Researcher: The target is a DUF3231 family protein from Pseudomonadota.

Target sequence: MSDIADVIDRAEINEPLGRTAFSDFPERLYTQANQGNGSLSASEFVSVVMGFLREYVCIGQCNLHIAAAKDPDLKEAIRIYMDDVCFPNLHEMKKILEDGGYMLPAPLDEATLPDQVPAVETNATTDRMISIAHWFDTHGFMVLWNTFAAMSQNTEVRAAFVRAWHRAERWHVAYHQIAVNKGHMMPMPNMDAKGMMRTVMMGG

Starting binder: SEERFYAELALRYAVANAKNRNDRDMLRDMLRALADLMKASGDDELVDFIEDLADDVDDYDSFDDIGDAVEEWIEENN

Predicted starting complex, target first:
Amino acid sequence: MSDIADVIDRAEINEPLGRTAFSDFPERLYTQANQGNGSLSASEFVSVVMGFLREYVCIGQCNLHIAAAKDPDLKEAIRIYMDDVCFPNLHEMKKILEDGGYMLPAPLDEATLPDQVPAVETNATTDRMISIAHWFDTHGFMVLWNTFAAMSQNTEVRAAFVRAWHRAERWHVAYHQIAVNKGHMMPMPNMDAKGMMRTVMMGG
Amino acid sequence: SEERFYAELALRYAVANAKNRNDRDMLRDMLRALADLMKASGDDELVDFIEDLADDVDDYDSFDDIGDAVEEWIEENN
Repeated sequence: MSDIADVIDRAEINEPLGRTAFSDFPERLYTQANQGNGSLSASEFVSVVMGFLREYVCIGQCNLHIAAAKDPDLKEAIRIYMDDVCFPNLHEMKKILEDGGYMLPAPLDEATLPDQVPAVETNATTDRMISIAHWFDTHGFMVLWNTFAAMSQNTEVRAAFVRAWHRAERWHVAYHQIAVNKGHMMPMPNMDAKGMMRTVMMGG
Repeated sequence: SEERFYAELALRYAVANAKNRNDRDMLRDMLRALADLMKASGDDELVDFIEDLADDVDDYDSFDDIGDAVEEWIEENN
């Protein structure tokens, strides 16, 4: 319990580093296709839509994992992850689409209700599988958000993706530590250079 | 296949938004941006479909026909 609380240190995880770093950029350094009117470039639109869809599905997966997990610490970590990462990201992507006057995904609107938990049999999923899945998922989100930020010229859109990247990075660390602390994953041993040095010195 | 799942949803949203705005140039641009994004996935069949659709957006009688082409492709290619 305390290890999870230490990892979730709200001061570092909740700082909007990306917003601060990019909100100070001079507007003239960007090529502005839709500055100041909420419209998105094609690249920004597809990036925001993809981010929204992935978080939408991720929230559903989190609810399934909370239902399936047996360890109350793991359930609580996933709830905090949803509150601090998934919902903020979803809300930022949704707001960007709404500000541009874009339609939201109709087939998924009902499934984005934050408190909806699917009535699904979940006894085939173990706590180890859940914690490792979240560790992998946060790595995938880091790659995703980095790509989308690079494709964005609108400073507000780009900053949203950079914030999403930082949220994913912090929780990639958090899920790794949870998995190790719970015995779901072994700590990765540091590479020992001593054997390599002996090989080079002896003849290589 | 996970990447294909999201791209297929994004295709539907691109058509829906372009239809709402009655703007085929917007659709073409969105489809090309999506195709460019999906090149990293290595799903050449998906990328080729999206690029061909983008090239042909003016050849369809309506956005509904474009949407039908998307749904037919998705059904046939899972």

Modeller: All structures and effects here come from comparing computed predictions, and none is measured.

Researcher: The first mutant is E3V+L37P. Binder Glu3 forms a salt bridge with target Arg54, and binder Leu37 rests against target Phe148. Would binding suffer?

Modeller: Yes, predicted binding suffers badly, and no reliable binding arrangement emerges. Valine cannot form the salt bridge, and proline probably disrupts the binder's second helix, but their effects cannot be separated.

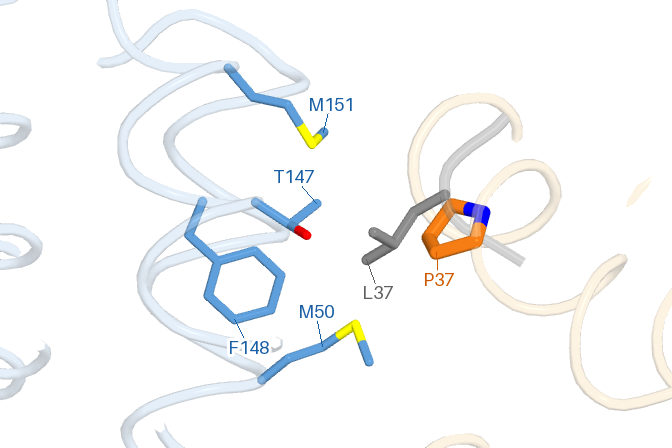
L37P near target Met50, Phe148 and Met151, with the old side chain gray, the new one orange and target residues blue. The close-ups each come from a single predicted structure, whose polar contacts are dashed; the text goes by what most predictions agree on, which may be fewer bonds.

Researcher: Binder Ala16 touches target Met103. Binder Asn17 lies against target Phe45, Tyr102 and Met103, hydrogen bonding to the Met103 backbone. Does A16K+N17H make a weaker binder?

Modeller: Yes, much weaker in the prediction. Lys16 only grazes Met103, and His17 keeps its neighbours but lacks the hydrogen bond. Binder Arg21 also loses target Gly100 and Tyr102. The larger side chains may fit this target loop poorly.

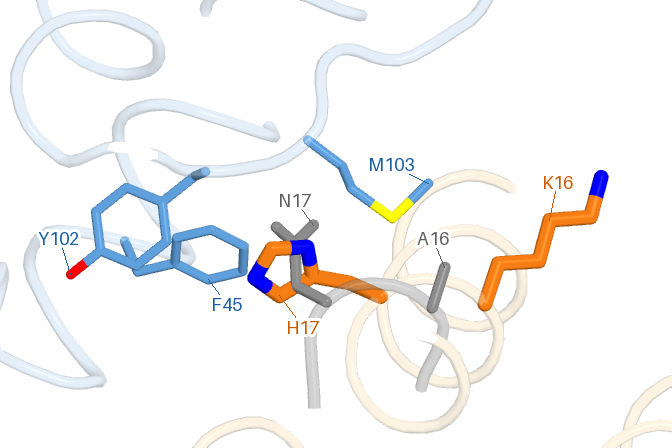
A16K+N17H beside target Phe45, Tyr102 and Met103.

Researcher: Binder Met30, on the second helix, sits against target Phe45. With M30Q, is binding tightened or loosened?

Modeller: Tightened, by the look of the prediction, so this mutant becomes the reference. Gln30 keeps Phe45 and adds target Ala42. Binder Leu37 gains target Met50, though binder Asn17 packs less against target Met103. Glutamine is similar in length to methionine, and may seat the helix better.

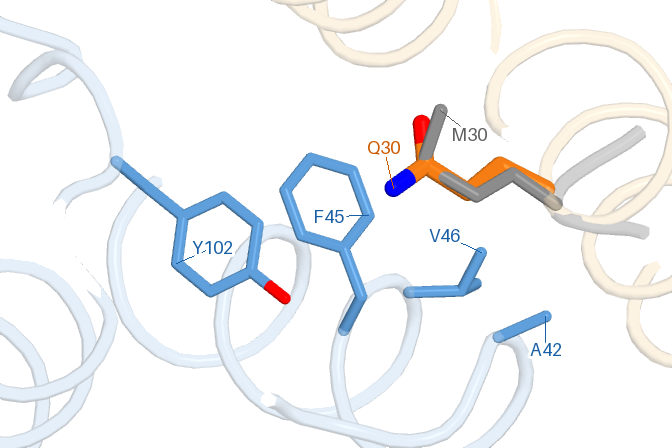
M30Q with target Ala42, Phe45, Val46 and Tyr102.

Researcher: Binder Asn17 still touches target Phe45 and Tyr102 and bonds to the target's Met103 backbone. Is N17L a stronger binder than the reference, or a weaker one?

Modeller: A far weaker one, as modelled, with no dependable placement on the target. Leucine is close to asparagine in size, but its side chain cannot hydrogen bond, which suggests the link to the backbone matters.

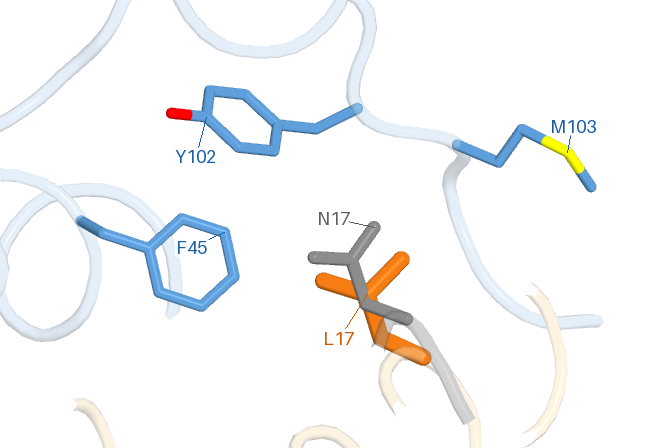
N17L next to target Phe45, Tyr102 and Met103.

Researcher: Binder Tyr13 contacts target Phe45, Val49, Met103, Leu104 and Pro105, with a hydrogen bond to the Met103 backbone. Binder Leu37 meets target Met50 and Phe148. Would Y13F+L37N hurt binding?

Modeller: Yes, it is expected to hurt greatly. The binder shifts, and its Arg21 loses the bond to target Gly101. Phe13 retains only Val49, Leu104 and Pro105, while Asn37 makes no lasting contact. A polar residue probably suits that greasy patch poorly, although neither mutation is isolated.

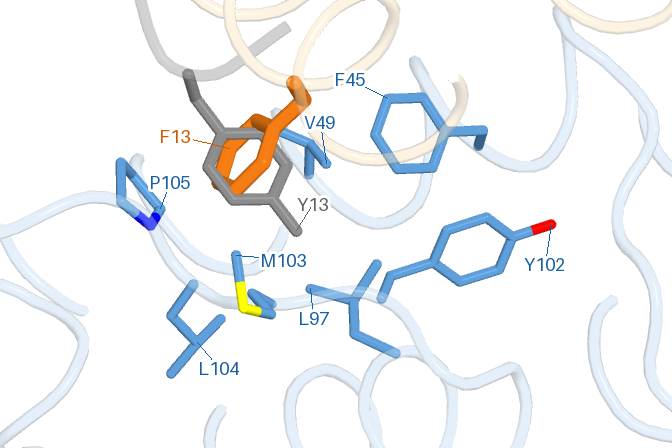
Y13F among target Phe45, Val49, Met103, Leu104 and Pro105.

Researcher: Does L37I alone, replacing the binder leucine against target Met50 and Phe148, weaken binding?

Modeller: Yes, the computed loss is large. Ile37 contacts target Val46 and Met151 instead, and binder Tyr6 also comes off Met50. Being hydrophobic is apparently not enough here: isoleucine branches closer to the backbone, which likely spoils the fit.

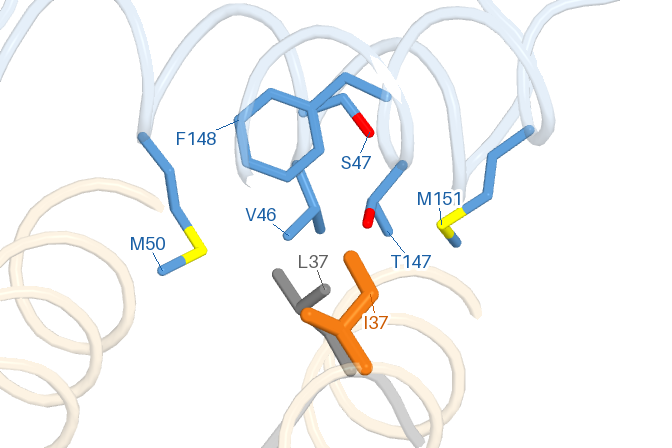
L37I with target Val46, Met50, Phe148 and Met151.

Researcher: N17L+Q30F changes the binder asparagine bonded to target Met103 and the binder glutamine against target Ala42 and Phe45. Is binding tightened or loosened?

Modeller: Greatly loosened, according to the prediction. Phe30 covers target Phe45, Val46 and Val49, and Leu17 touches Phe45 and Met103 without the hydrogen bond. Binder Tyr6, Tyr13 and Arg21 lose contacts, and binder Glu2 approaches the like-charged target Asp137. The ring's added packing evidently fails to rescue N17L.

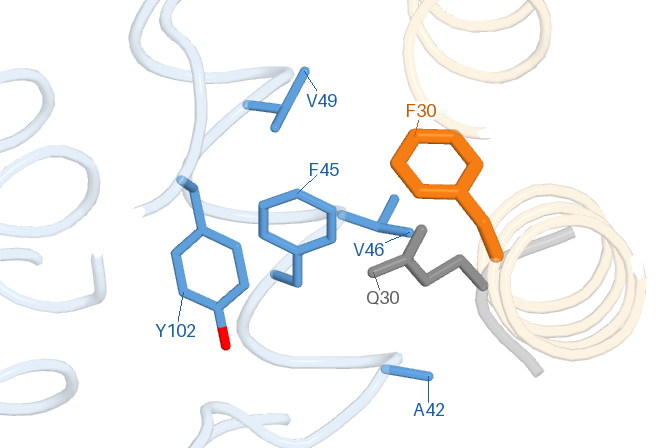
Q30F against target Phe45, Val46 and Val49.

Researcher: Binder Ala10 just brushes target Val49, Met50 and Leu53, while binder Leu37 lies on target Met50 and Phe148. Is A10L+L37P stronger or weaker than the reference?

Modeller: It is predicted to be much weaker. Leu10 packs against target Val46, Val49 and Met50, but Pro37 has no stable partner, and binder Arg21 loses target Gly101. Proline in the helix is the likelier cause, leaving the value of Leu10 unknown.

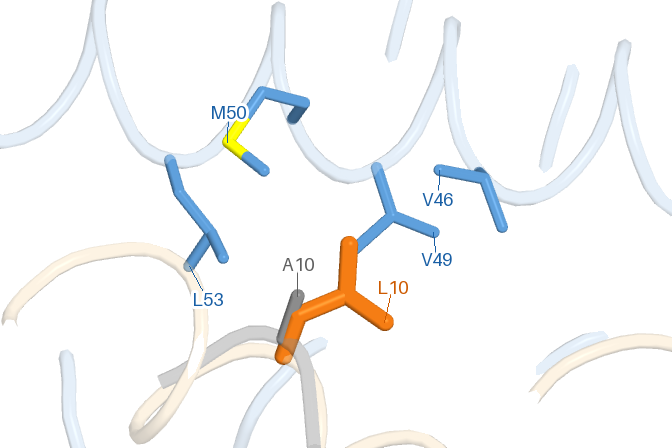
A10L facing target Val46, Val49, Met50 and Leu53.

Researcher: Binder Arg21 bonds to the backbone of target Gly100 and Gly101 and leans on target Tyr102. Would binding suffer with N17L+R21G+Q30F, which also replaces the binder residues on either side of target Phe45?

Modeller: Yes, modelled binding falls far below the reference. Leu17 and Phe30 make the same contacts as in N17L+Q30F, and Gly21 holds nothing on the target. That pair already fares badly, so this says little about Arg21.

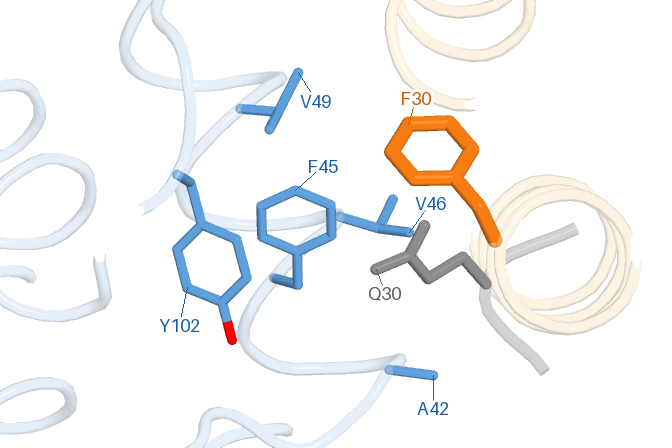
Q30F, from the triple mutant, near target Phe45, Val46 and Val49.

Researcher: Binder Tyr6 lies across target Met50, Leu53, Arg54 and Val57. Binder Tyr13 spans target Phe45, Val49 and Met103 through Pro105, bonding to the Met103 backbone. Does Y6I+Y13M make a weaker binder?

Modeller: No, a stronger one by prediction, and it becomes the reference. Ile6 keeps the same partners. Met13 gives up Phe45 and Met103, hydrogen bond included, but reaches Leu53. Binder Glu2 bonds to target Gln61, and binder Ala33 and Leu34 gain target Val46 and Met50 respectively, though binder Arg21 loses target Gly101. Together, the smaller side chains may let both helices settle more snugly.

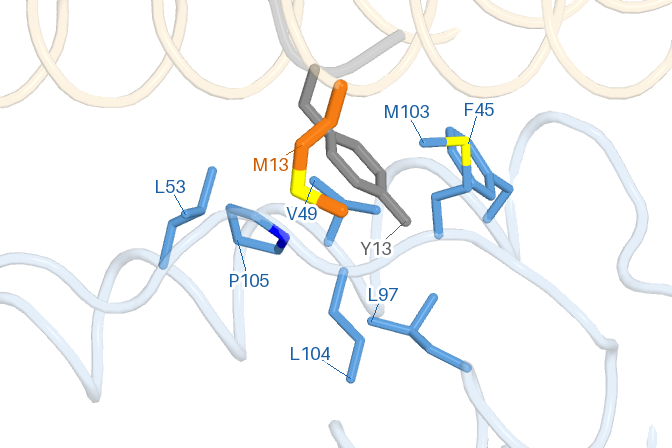
Y13M with target Val49, Leu53, Leu104 and Pro105.

Researcher: Binder Ile6 touches target Met50, Leu53, Arg54 and Val57. Binder Ala7 and Asp29 merely skim target Met50 and Ala42 respectively. Does I6L+A7N+D29N tighten or loosen binding?

Modeller: It loosens predicted binding considerably. Both asparagines stay marginal, and binder Leu6, Leu34 and Leu37 all lose Met50. Binder Glu3 gains a salt bridge with target Arg54, apparently too little to compensate. Poorer packing around Met50 is a plausible cause, though no single mutation can be blamed.

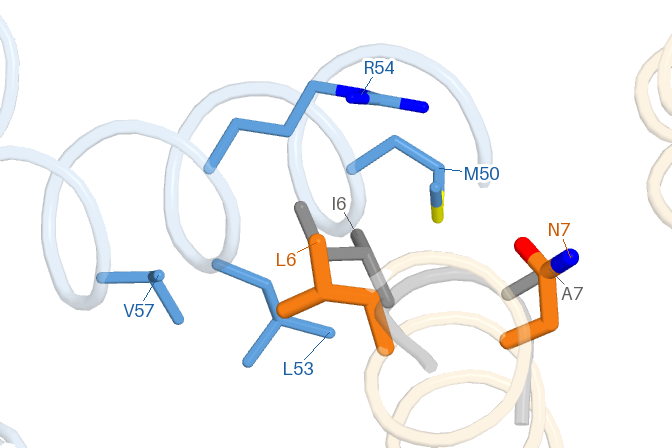
I6L+A7N beside target Met50, Leu53, Arg54 and Val57.

Researcher: Binder Met13 contacts target Val49, Leu53, Leu104 and Pro105, binder Ala18 has no regular partner, and binder Gln30 touches target Ala42 and Phe45. Which describes M13I+A18G+Q30I, stronger or weaker?

Modeller: Stronger, as computed, making it the new reference. Ile13 keeps those partners and adds target Leu108, Ile30 retains only Phe45, and Gly18 stays out of contact. Binder Leu37 gains target Val46, while binder Leu34 loses target Met50. Ile13 may fill its hydrophobic pocket better, but the gain belongs to the combination.

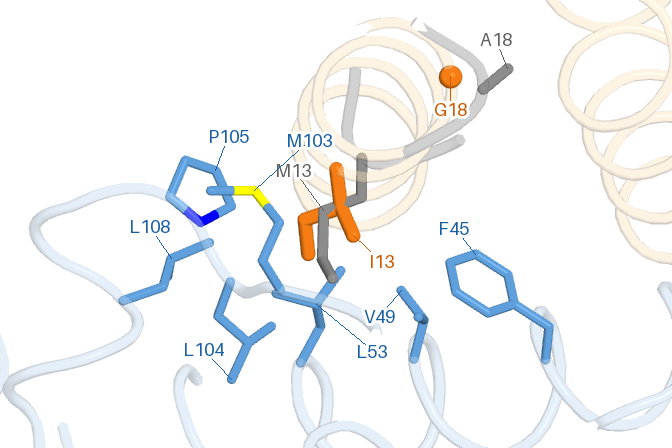
M13I+A18G with target Val49, Leu53, Leu104, Pro105 and Leu108.

Researcher: Binder Glu2 pairs with target Arg54, touches target Val57 and bonds to target Gln61. Binder Asn17 holds target Phe45, Tyr102 and the Met103 backbone. Would E2D+N17T harm binding?

Modeller: Yes, binding is predicted to drop. Asp2 keeps only the Gln61 bond, and Thr17 only Phe45. Both side chains are shorter and probably cannot reach their other partners.

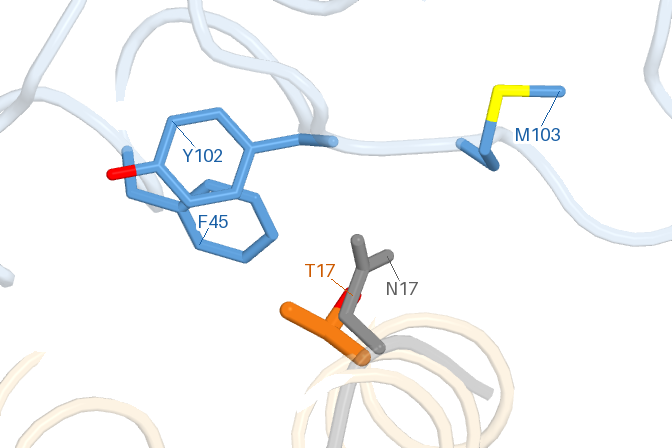
N17T near target Phe45, Tyr102 and Met103.

Researcher: N17F+R21Q replaces the same binder asparagine, along with the binder arginine that bonds to target Gly100 and rests on target Tyr102. Is this a weaker binder?

Modeller: Yes, far weaker in the model. Phe17 packs against target Phe45 and Tyr102 but cannot bond to Met103, and Gln21 finds no consistent contact. Binder Phe5 and Leu37 also lose target Val57 and Val46 respectively. Again, packing at position 17 seems no substitute for the hydrogen bond.

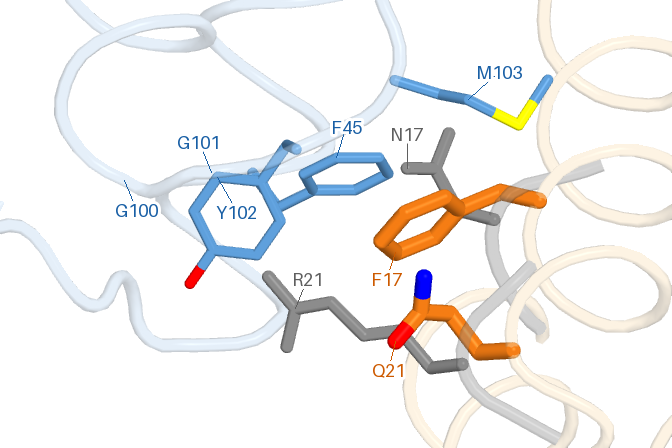
N17F+R21Q along target Phe45 and the Gly100 to Met103 loop.

Researcher: With R21Q alone, changing the binder residue on target Gly100 and Tyr102, is binding tightened or loosened?

Modeller: Seemingly neither, as predicted binding is about the same, and the reference stays. Gln21 only grazes target Gly101, so the arginine's contacts look dispensable. That points to N17F as the main liability in the previous mutant.

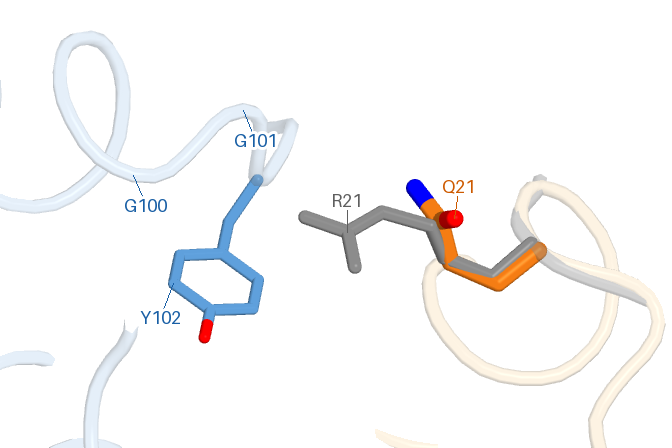
R21Q beside target Gly100, Gly101 and Tyr102.

Researcher: Which design is best overall?

Modeller: The one carrying Y6I+Y13I+A18G+M30I relative to the start. It is predicted to bind far better, with a confidently modelled interface.

Final binder: SEERFIAELALRIAVANGKNRNDRDMLRDILRALADLMKASGDDELVDFIEDLADDVDDYDSFDDIGDAVEEWIEENN

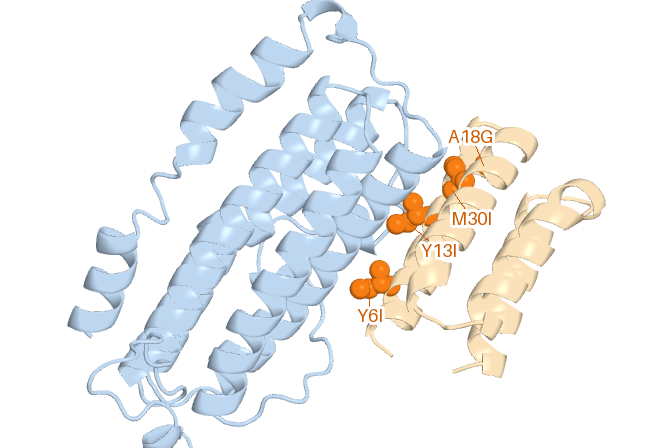
The final complex, with the target pale blue, the binder pale orange and side chains that differ from the start as orange spheres.

Researcher: What does this target want from a binder?

Modeller: The predictions favor close hydrophobic packing with a precise polar anchor. The anchor is binder Asn17, bonded to the target's Met103 backbone, and every mutant replacing it fares worse. Binder position 37 favors leucine against target Val46, Met50 and Phe148, where even isoleucine is costly.

Binder positions 6 and 13 do best with isoleucine, the first across target Met50 to Val57 and the second among target Val49, Leu53, Leu104, Pro105 and Leu108, though both arrive alongside other mutations. Binder position 30 accepts glutamine or isoleucine against target Phe45. At the edges, binder Glu2 and Glu3 complement target Arg54, while binder Arg21 can give way to glutamine.

The predictions argue against proline in the second helix, losing the packing around target Met50, and trading the Asn17 hydrogen bond for hydrophobic bulk.